# Substitutions in a minibinder against a cichlid Ig-like protein

The target is an Ig-like domain-containing protein from Cichlidae, possibly a single domain of it.

Target sequence: MMVSYVSAMLSIHPDRSQFFWYDTITLSCEGTDNSGNWTLKRNTSIQTAESCISGWGVSNQTSCTIMDTYASDTGIYWCESDRGECSETINITVTYGVILESPALPVTEDETVTLFCYYKYDEESSATSNFSANFYKDGHLISTQPAGNLTFSAVSLSDEGFYKCEHPTKGQSAQSWMAVKSKGGLRPGVPNPSPRGPVSLQVLDLTLGQHT

Starting minibinder: MSQVGVLRELVERFVRVAEQEGQNSPELEELREEIERELRRAEELDEETLEELLEIFERLRDRYKDREEIKFQAMDVIAALRRQLRRVRAARQ

Modelled complex:
């Protein structure tokens, strides 16, 4: 008997982890089997494990929208079931000045990925990337880009890491984790091919604990 | 002291510190965090109080537009106040 892997996935729109003040962020909990009740929770400098229902966002079943983000929304976000199961986390930074736009959700090996360095002059202007930007991976300069963006034509597993960017005069962005997953691996919730030998139902059931 | 009274005292202190000359960023940041904490835990704030506080911080943001450290702290409080005002207005319907 194959063991099914079930996890909740935290998704975010826009798909990035750094935002300007007053941006709108929508977070969603999506389970691979849709079992259980999932809530959005966060840790910030002033909140611990606080559910979206308490009012840090506008809740809609499995989603939570933060309108008019501000610096105190900076923190760690995850989905949690009523059984205490937790998703992977997303670190969100809300800042004034320079942000890095990189995917907050894992990208697949061999995908084309573009990182942008954005700067916003004031609340009413559009963010721009039309400046020479430095890009760093794990604290090391990896590229200087005259038009503010860095493209990976085919991202590799070794490209996984912490990225930040730097404006010529306005400073550096926060770091964002870019996760890369293999294209040939098993998907979450898809079992391995069945073993050919006998499988004890008692052992599998006890291991999973699903009857309590 | 009431939750509104604590909040008003914190806001009055924030305004006083913002008006001081010199470097006041660490104190303003601490006060901002305390104001945000009180806004989240207060259950009895009414719309009129929130609108009054919002006006105070909108004036601070505009008065100190050239002092980014004060302006940005005020913008954070404005966002927190708007969030609470939305909640209070939705509950009234």

All structures and outcomes here were computed, and none was checked by experiment.

## Trial 1: aspartate in place of Phe72, serine in place of Arg86

Putting aspartate in place of Phe72 and serine in place of Arg86, both in the binder's fourth helix, was predicted to weaken binding greatly. Phe72 had rested against the target's Tyr96 and made a backbone hydrogen bond with it, while Arg86 had lain against the target's Met67 and formed a salt bridge with Asp68. The variant could not be placed reliably on the target. It gave up both an aromatic ring and a positive charge, so the blame could not be divided. The starting design was kept.

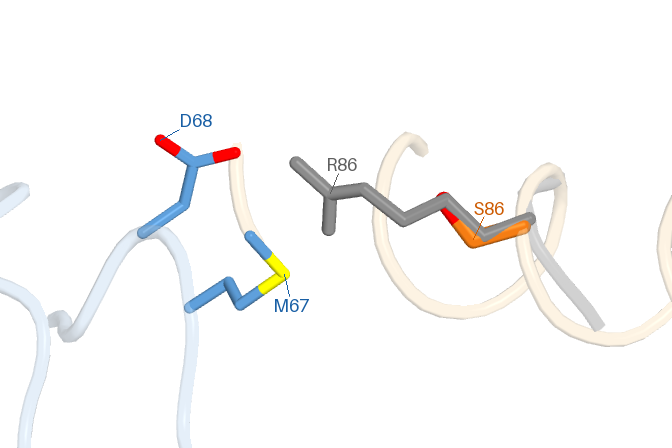
Serine in place of Arg86 near the target's Met67 and Asp68, with the variant overlaid on the earlier pose, the old side chain gray, the new one orange and target residues blue. Throughout, dashed lines are the polar contacts of just the one model drawn; a bond that most other predictions lack is treated as absent in the text.

## Trial 2: isoleucine in place of Phe72, alanine in place of Arg83

With isoleucine in place of Phe72 and alanine in place of Arg83, the binder scored far below the starting design and was set aside. Arg83, in the fourth helix, had formed a salt bridge with the target's Asp73, hydrogen-bonded to the backbone of Met67 and Asp68, and leaned on Tyr70, though it sat near the like charge of the target's Arg42. Alanine has no equivalent of those polar contacts, and isoleucine lacks a flat ring to offer Tyr96. No dependable pose emerged, and either substitution could have been responsible.

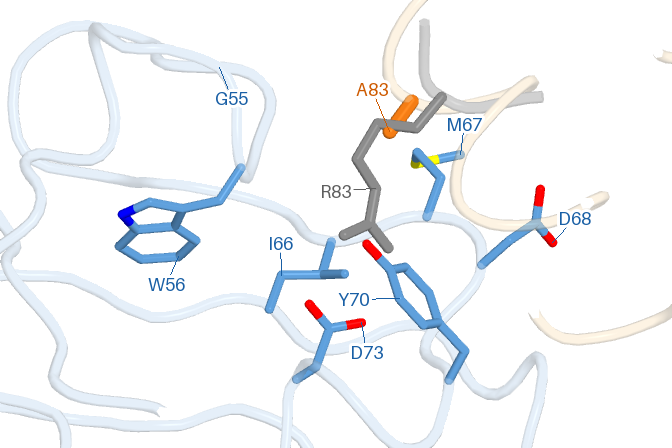
Alanine in place of Arg83, with target residues including Met67, Asp68, Tyr70 and Asp73.

## Trial 3: glutamate in place of Arg86

Glutamate in place of Arg86 was computed to be unfavorable, and the starting design stayed. The binding mode became uncertain, but the old contacts suggested a cause: reversing the charge would turn the salt bridge with the target's Asp68 into a repulsion.

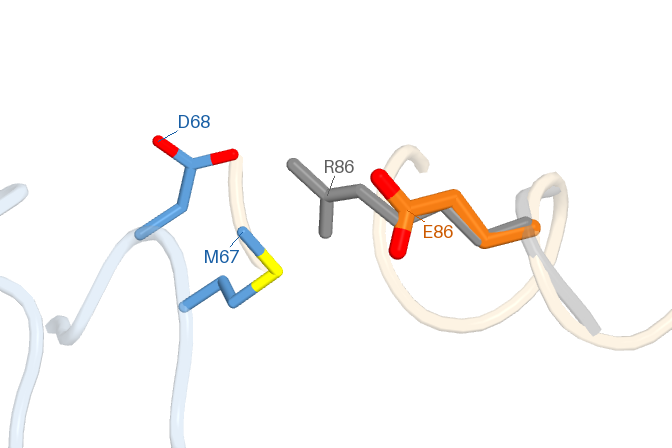
Glutamate in place of Arg86, overlaid on the earlier pose beside the target's Met67 and Asp68.

## Trial 4: leucine in place of Glu36

Leucine in place of Glu36, in the binder's second helix, scored below the starting design and was dropped. The glutamate had touched the target's Tyr70 and hydrogen-bonded to Ser72. Leucine can cover a ring but cannot accept a hydrogen bond with its side chain, which may be why the variant found no convincing position.

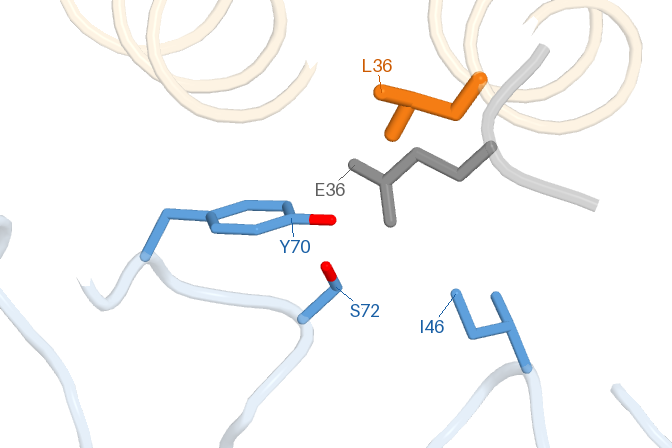
Leucine in place of Glu36, with the target's Ile46, Tyr70 and Ser72.

## Trial 5: valine in place of Asp76

Valine in place of Asp76 was predicted to make the binder bind far more weakly, so it was not retained. From the fourth helix, the aspartate had contacted the target's Tyr70 and hydrogen-bonded to Tyr96 and the backbone of Ala71. The variant's pose was unreliable. Valine presumably removed those bonds without reaching far enough to replace them with anything.

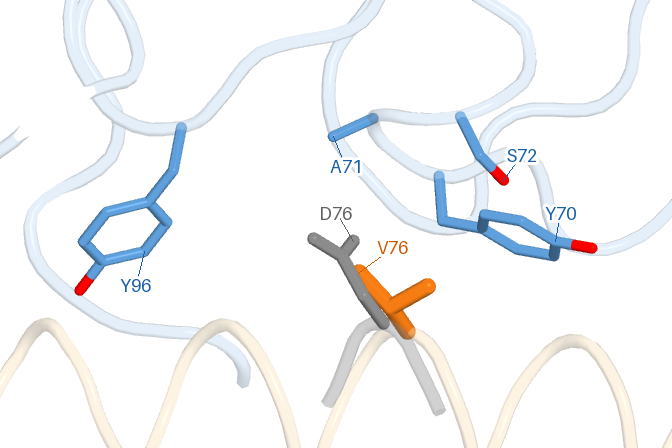
Valine in place of Asp76, with the target's Tyr70, Ala71, Ser72 and Tyr96.

## Trial 6: arginine in place of Ala79

The design with arginine in place of Ala79 scored far below the starting design, which remained the best so far. This fourth-helix alanine had nestled against the target's Tyr22 and Tyr70. When a methyl group already touches its neighbors, there may be little room for a long, charged side chain. Crowding was only an inference, since the modelled complex was uncertain.

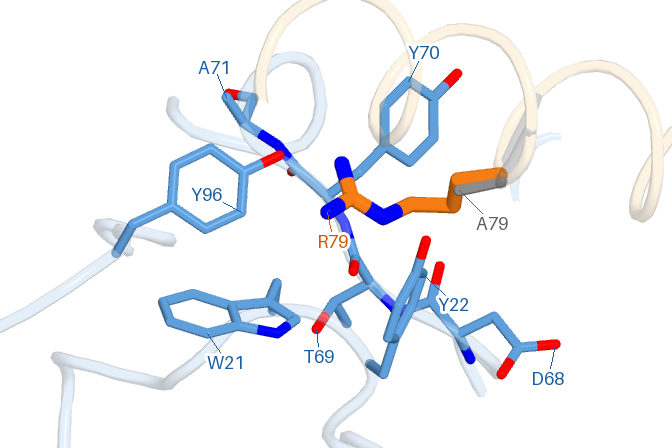
Arginine in place of Ala79, overlaid on the earlier pose among target residues including Trp21, Tyr22 and Tyr70.

## Trial 7: phenylalanine in place of Asp76

Phenylalanine in place of Asp76 was computed to be strongly unfavorable and was discarded. It, too, yielded no trustworthy pose. Like valine, it could not supply side-chain hydrogen bonds where aspartate had met the target's Ala71 and Tyr96, and its ring apparently did not compensate.

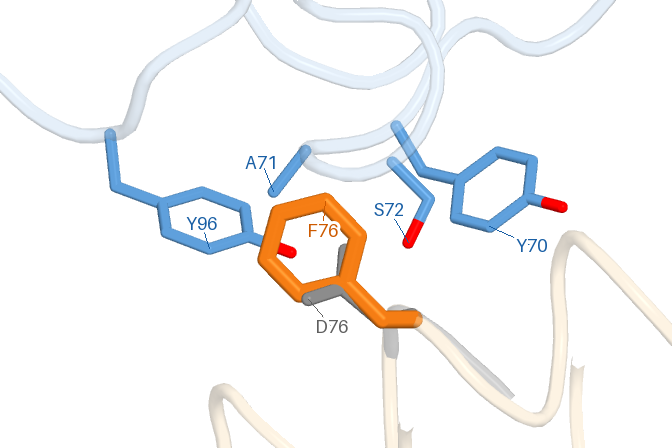
Phenylalanine in place of Asp76, overlaid on the earlier pose with the target's Tyr70, Ala71, Ser72 and Tyr96.

## Trial 8: glutamate in place of Met75, arginine in place of Gln84

Together, glutamate in place of Met75 and arginine in place of Gln84 were predicted to weaken binding sharply, leaving the starting design in place. Both sat in the fourth helix. Met75 had lain against the target's Trp21 and Tyr22, with a backbone hydrogen bond to the latter, whereas Gln84 had no lasting contact with the target. A charge against those rings was a plausible cost, but the pose was unresolved and neither substitution was tried alone.

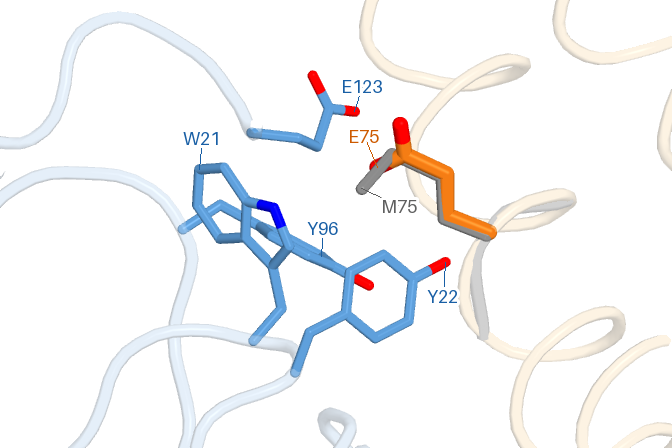
Glutamate in place of Met75, overlaid on the earlier pose with the target's Trp21, Tyr22, Tyr96 and Glu123.

## Trial 9: tryptophan in place of Asp76

Tryptophan in place of Asp76 was predicted to strengthen binding, and this variant became the best design so far. The aspartate's hydrogen bonds to the target's Ala71 and Tyr96 gave way to packing against Trp21, Tyr70 and Ala71 and a new hydrogen bond to Ser72. Elsewhere, the binder's Glu36 gained a hydrogen bond to Tyr70, while its Ala79 lost touch with Tyr22 and its Arg83 lost the bond to the backbone of Asp68.

Tryptophan combines a broad ring system with a hydrogen-bond donor. That combination may explain why it suited a site where valine and phenylalanine had not.

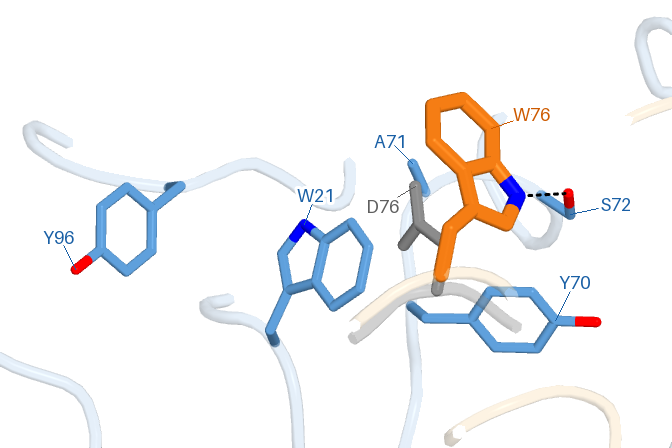
Tryptophan in place of Asp76, with the target's Trp21, Tyr70, Ala71, Ser72 and Tyr96.

## Trial 10: isoleucine in place of Met75

Isoleucine in place of Met75 scored far below the best design so far, so methionine stayed. By now Met75 only grazed the target's Trp21, Tyr22 and Glu123, and such light contacts did not explain so large a drop. The variant lacked a reliable pose; its stiffer, branched side chain may have fitted less easily than flexible methionine.

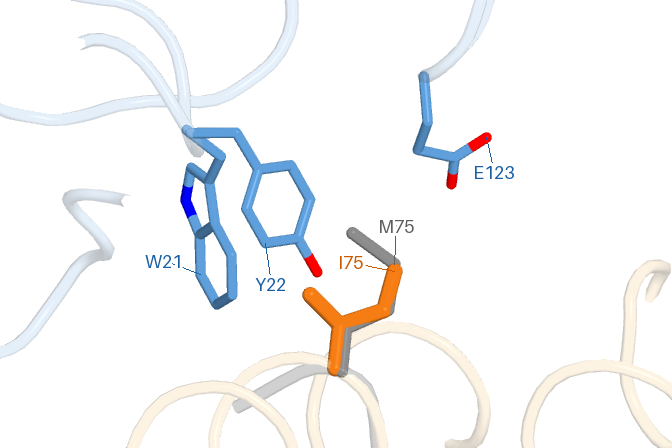
Isoleucine in place of Met75, overlaid on the earlier pose near the target's Trp21, Tyr22 and Glu123.

## Trial 11: tyrosine in place of Phe72

With tyrosine in place of Phe72, the binder was predicted to bind more tightly, and the substitution was carried forward alongside Trp76. Both the old and new rings sat against the target's Trp21 and Tyr96. Tyrosine preserved the aromatic packing, but its hydroxyl made no evident new bond, so the contacts left the gain unexplained.

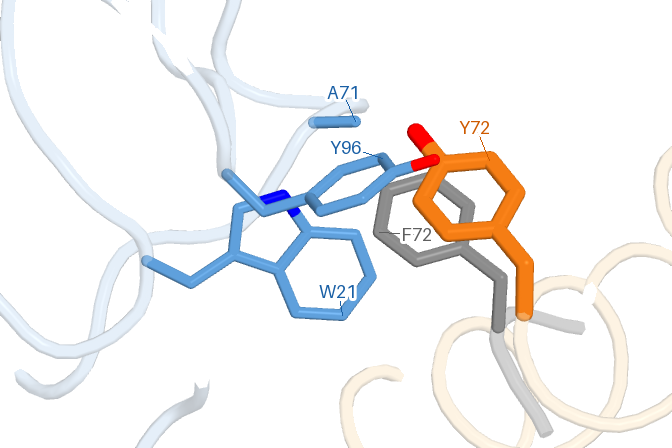
Tyrosine in place of Phe72, with the target's Trp21, Ala71 and Tyr96.

## Trial 12: phenylalanine in place of Arg40

Phenylalanine in place of Arg40, in the second helix, was computed to be unfavorable, and the best design so far was unchanged. Arginine had touched the target's Gln47, while the ring also reached Glu50 and Ser54. The binder's Arg32, Arg37 and Arg83 gained contacts with the target's Ser72, Ile46 and Trp56, respectively.

However, the binder's Glu36 lost its packing on Ile46 and its hydrogen bond to Tyr70, and Trp76 lost its bond to Ser72. Those losses may have outweighed the added contacts.

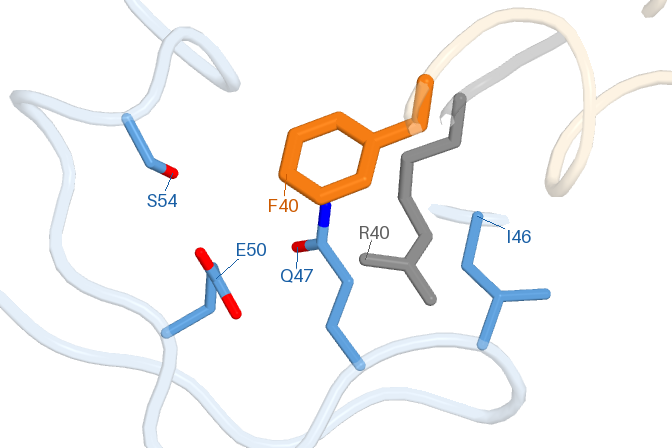
Phenylalanine in place of Arg40, with the target's Ile46, Gln47, Glu50 and Ser54.

## Trial 13: aspartate in place of Glu36, phenylalanine in place of Arg40

Combining aspartate in place of Glu36 with phenylalanine in place of Arg40 gave a variant that scored above the best design so far, and both were adopted. Asp36 no longer packed against the target's Tyr70 as glutamate had, but it kept the contact with Ile46 and the hydrogen bonds to Tyr70 and Ser72. Phe40 lay against Gln47 and Glu50, where arginine had touched only Gln47.

The preceding trial's variant differed only at position 36, so aspartate was the better companion for Phe40. The shorter acid perhaps let the ring settle without disrupting nearby hydrogen bonds. Whether aspartate would help on its own was not tested.

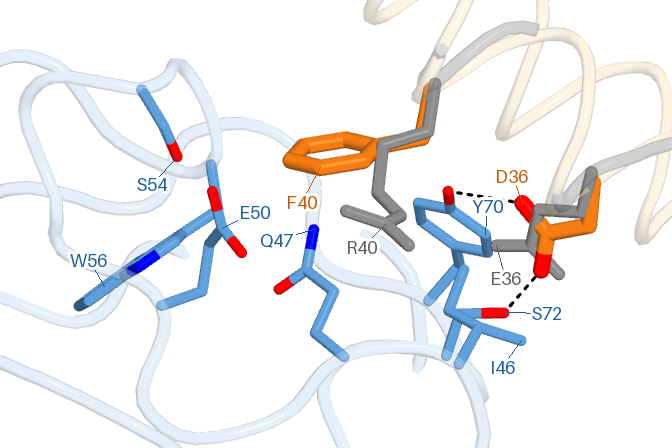
Aspartate in place of Glu36 and phenylalanine in place of Arg40, with the old binder overlaid on the new pose and target residues including Ile46, Gln47, Glu50, Tyr70 and Ser72.

## Trial 14: leucine in place of Phe40

Leucine in place of Phe40 left predicted binding essentially unchanged, and phenylalanine was kept. Leucine still touched the target's Gln47 but exchanged Glu50 for Ile46, and the binder's Ala79 regained contact with Tyr22. Either hydrophobic side chain seemed adequate here, with no need for a ring.

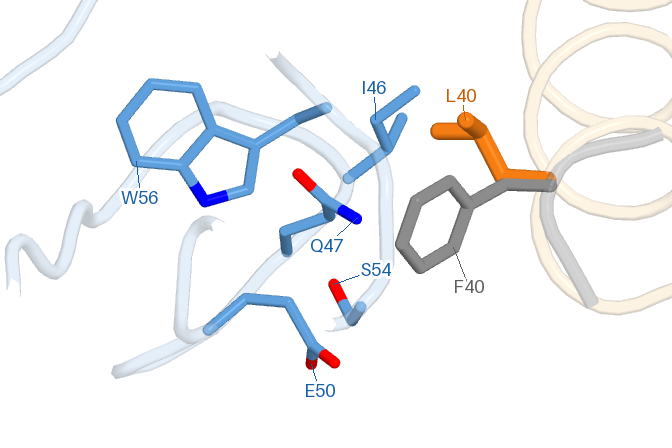
Leucine in place of Phe40, with target residues including Ile46, Gln47 and Glu50.

## Trial 15: arginine in place of Met75

Arginine in place of Met75 was predicted to weaken binding greatly and was not adopted. Methionine had by then come to rest on the target's Tyr96. Arginine kept that contact, reached Trp21 and formed a salt bridge with Glu123, while the binder's Trp76, Ala79 and Arg86 gained packing on Ser72, Tyr22 and Asp68, respectively.

Farther along the helix, the binder's Arg87 lost its hydrogen bond to the backbone of the target's Ser54 and its contact with Gly55. The helix may have shifted, although the contacts did not fully explain the size of the drop.

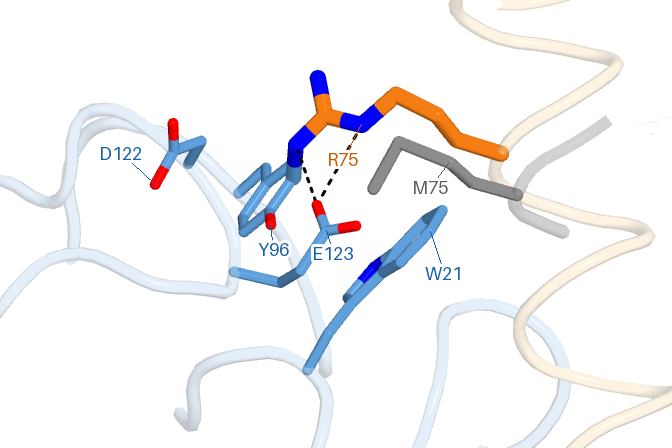
Arginine in place of Met75, with the target's Trp21, Tyr96, Asp122 and Glu123.

## The resulting design

The best design overall came from trial 13 and carried Asp36, Phe40, Tyr72 and Trp76. It scored far above the starting design, and its interface was predicted with confidence.

Final sequence: MSQVGVLRELVERFVRVAEQEGQNSPELEELREEIDRELFRAEELDEETLEELLEIFERLRDRYKDREEIKYQAMWVIAALRRQLRRVRAARQ

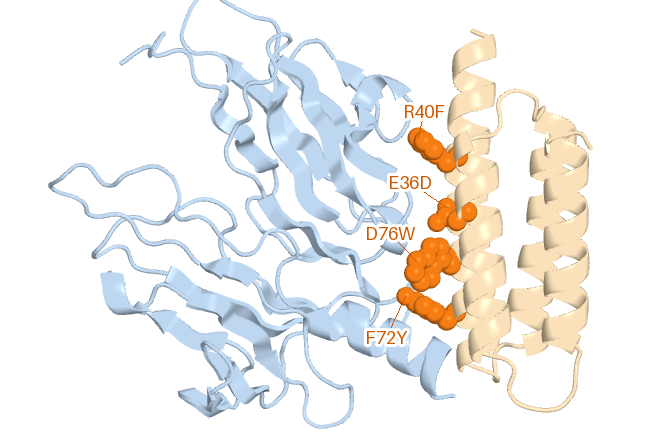
The whole final complex, with the target pale blue, the binder pale orange and the side chains that differ from the start as orange spheres.

## What the predictions favored

On the binder's fourth helix, the predictions favored aromatic side chains facing the target's aromatic patch: tyrosine at 72 against Trp21, and tryptophan at 76 against Trp21, Tyr70 and Ala71, with a hydrogen bond to Ser72. Small alanines at 79 and 80 lay close against Tyr70, and methionine was preferred at 75. The binder's Arg83 and Arg86 paired with the target's Asp73 and Asp68, though only Arg86 was tested alone, and its Arg87 held Ser54 and Gly55.

On the second helix, they favored aspartate at 36, hydrogen-bonded to the target's Tyr70 and Ser72, together with phenylalanine or leucine at 40 against Gln47.

The choices to avoid, by these predictions, were valine or phenylalanine at 76, isoleucine or arginine at 75, arginine at 79, glutamate at 86, leucine at 36, and phenylalanine at 40 while 36 remained glutamate. Added contacts did not ensure a better prediction, particularly when existing hydrogen bonds were lost in exchange.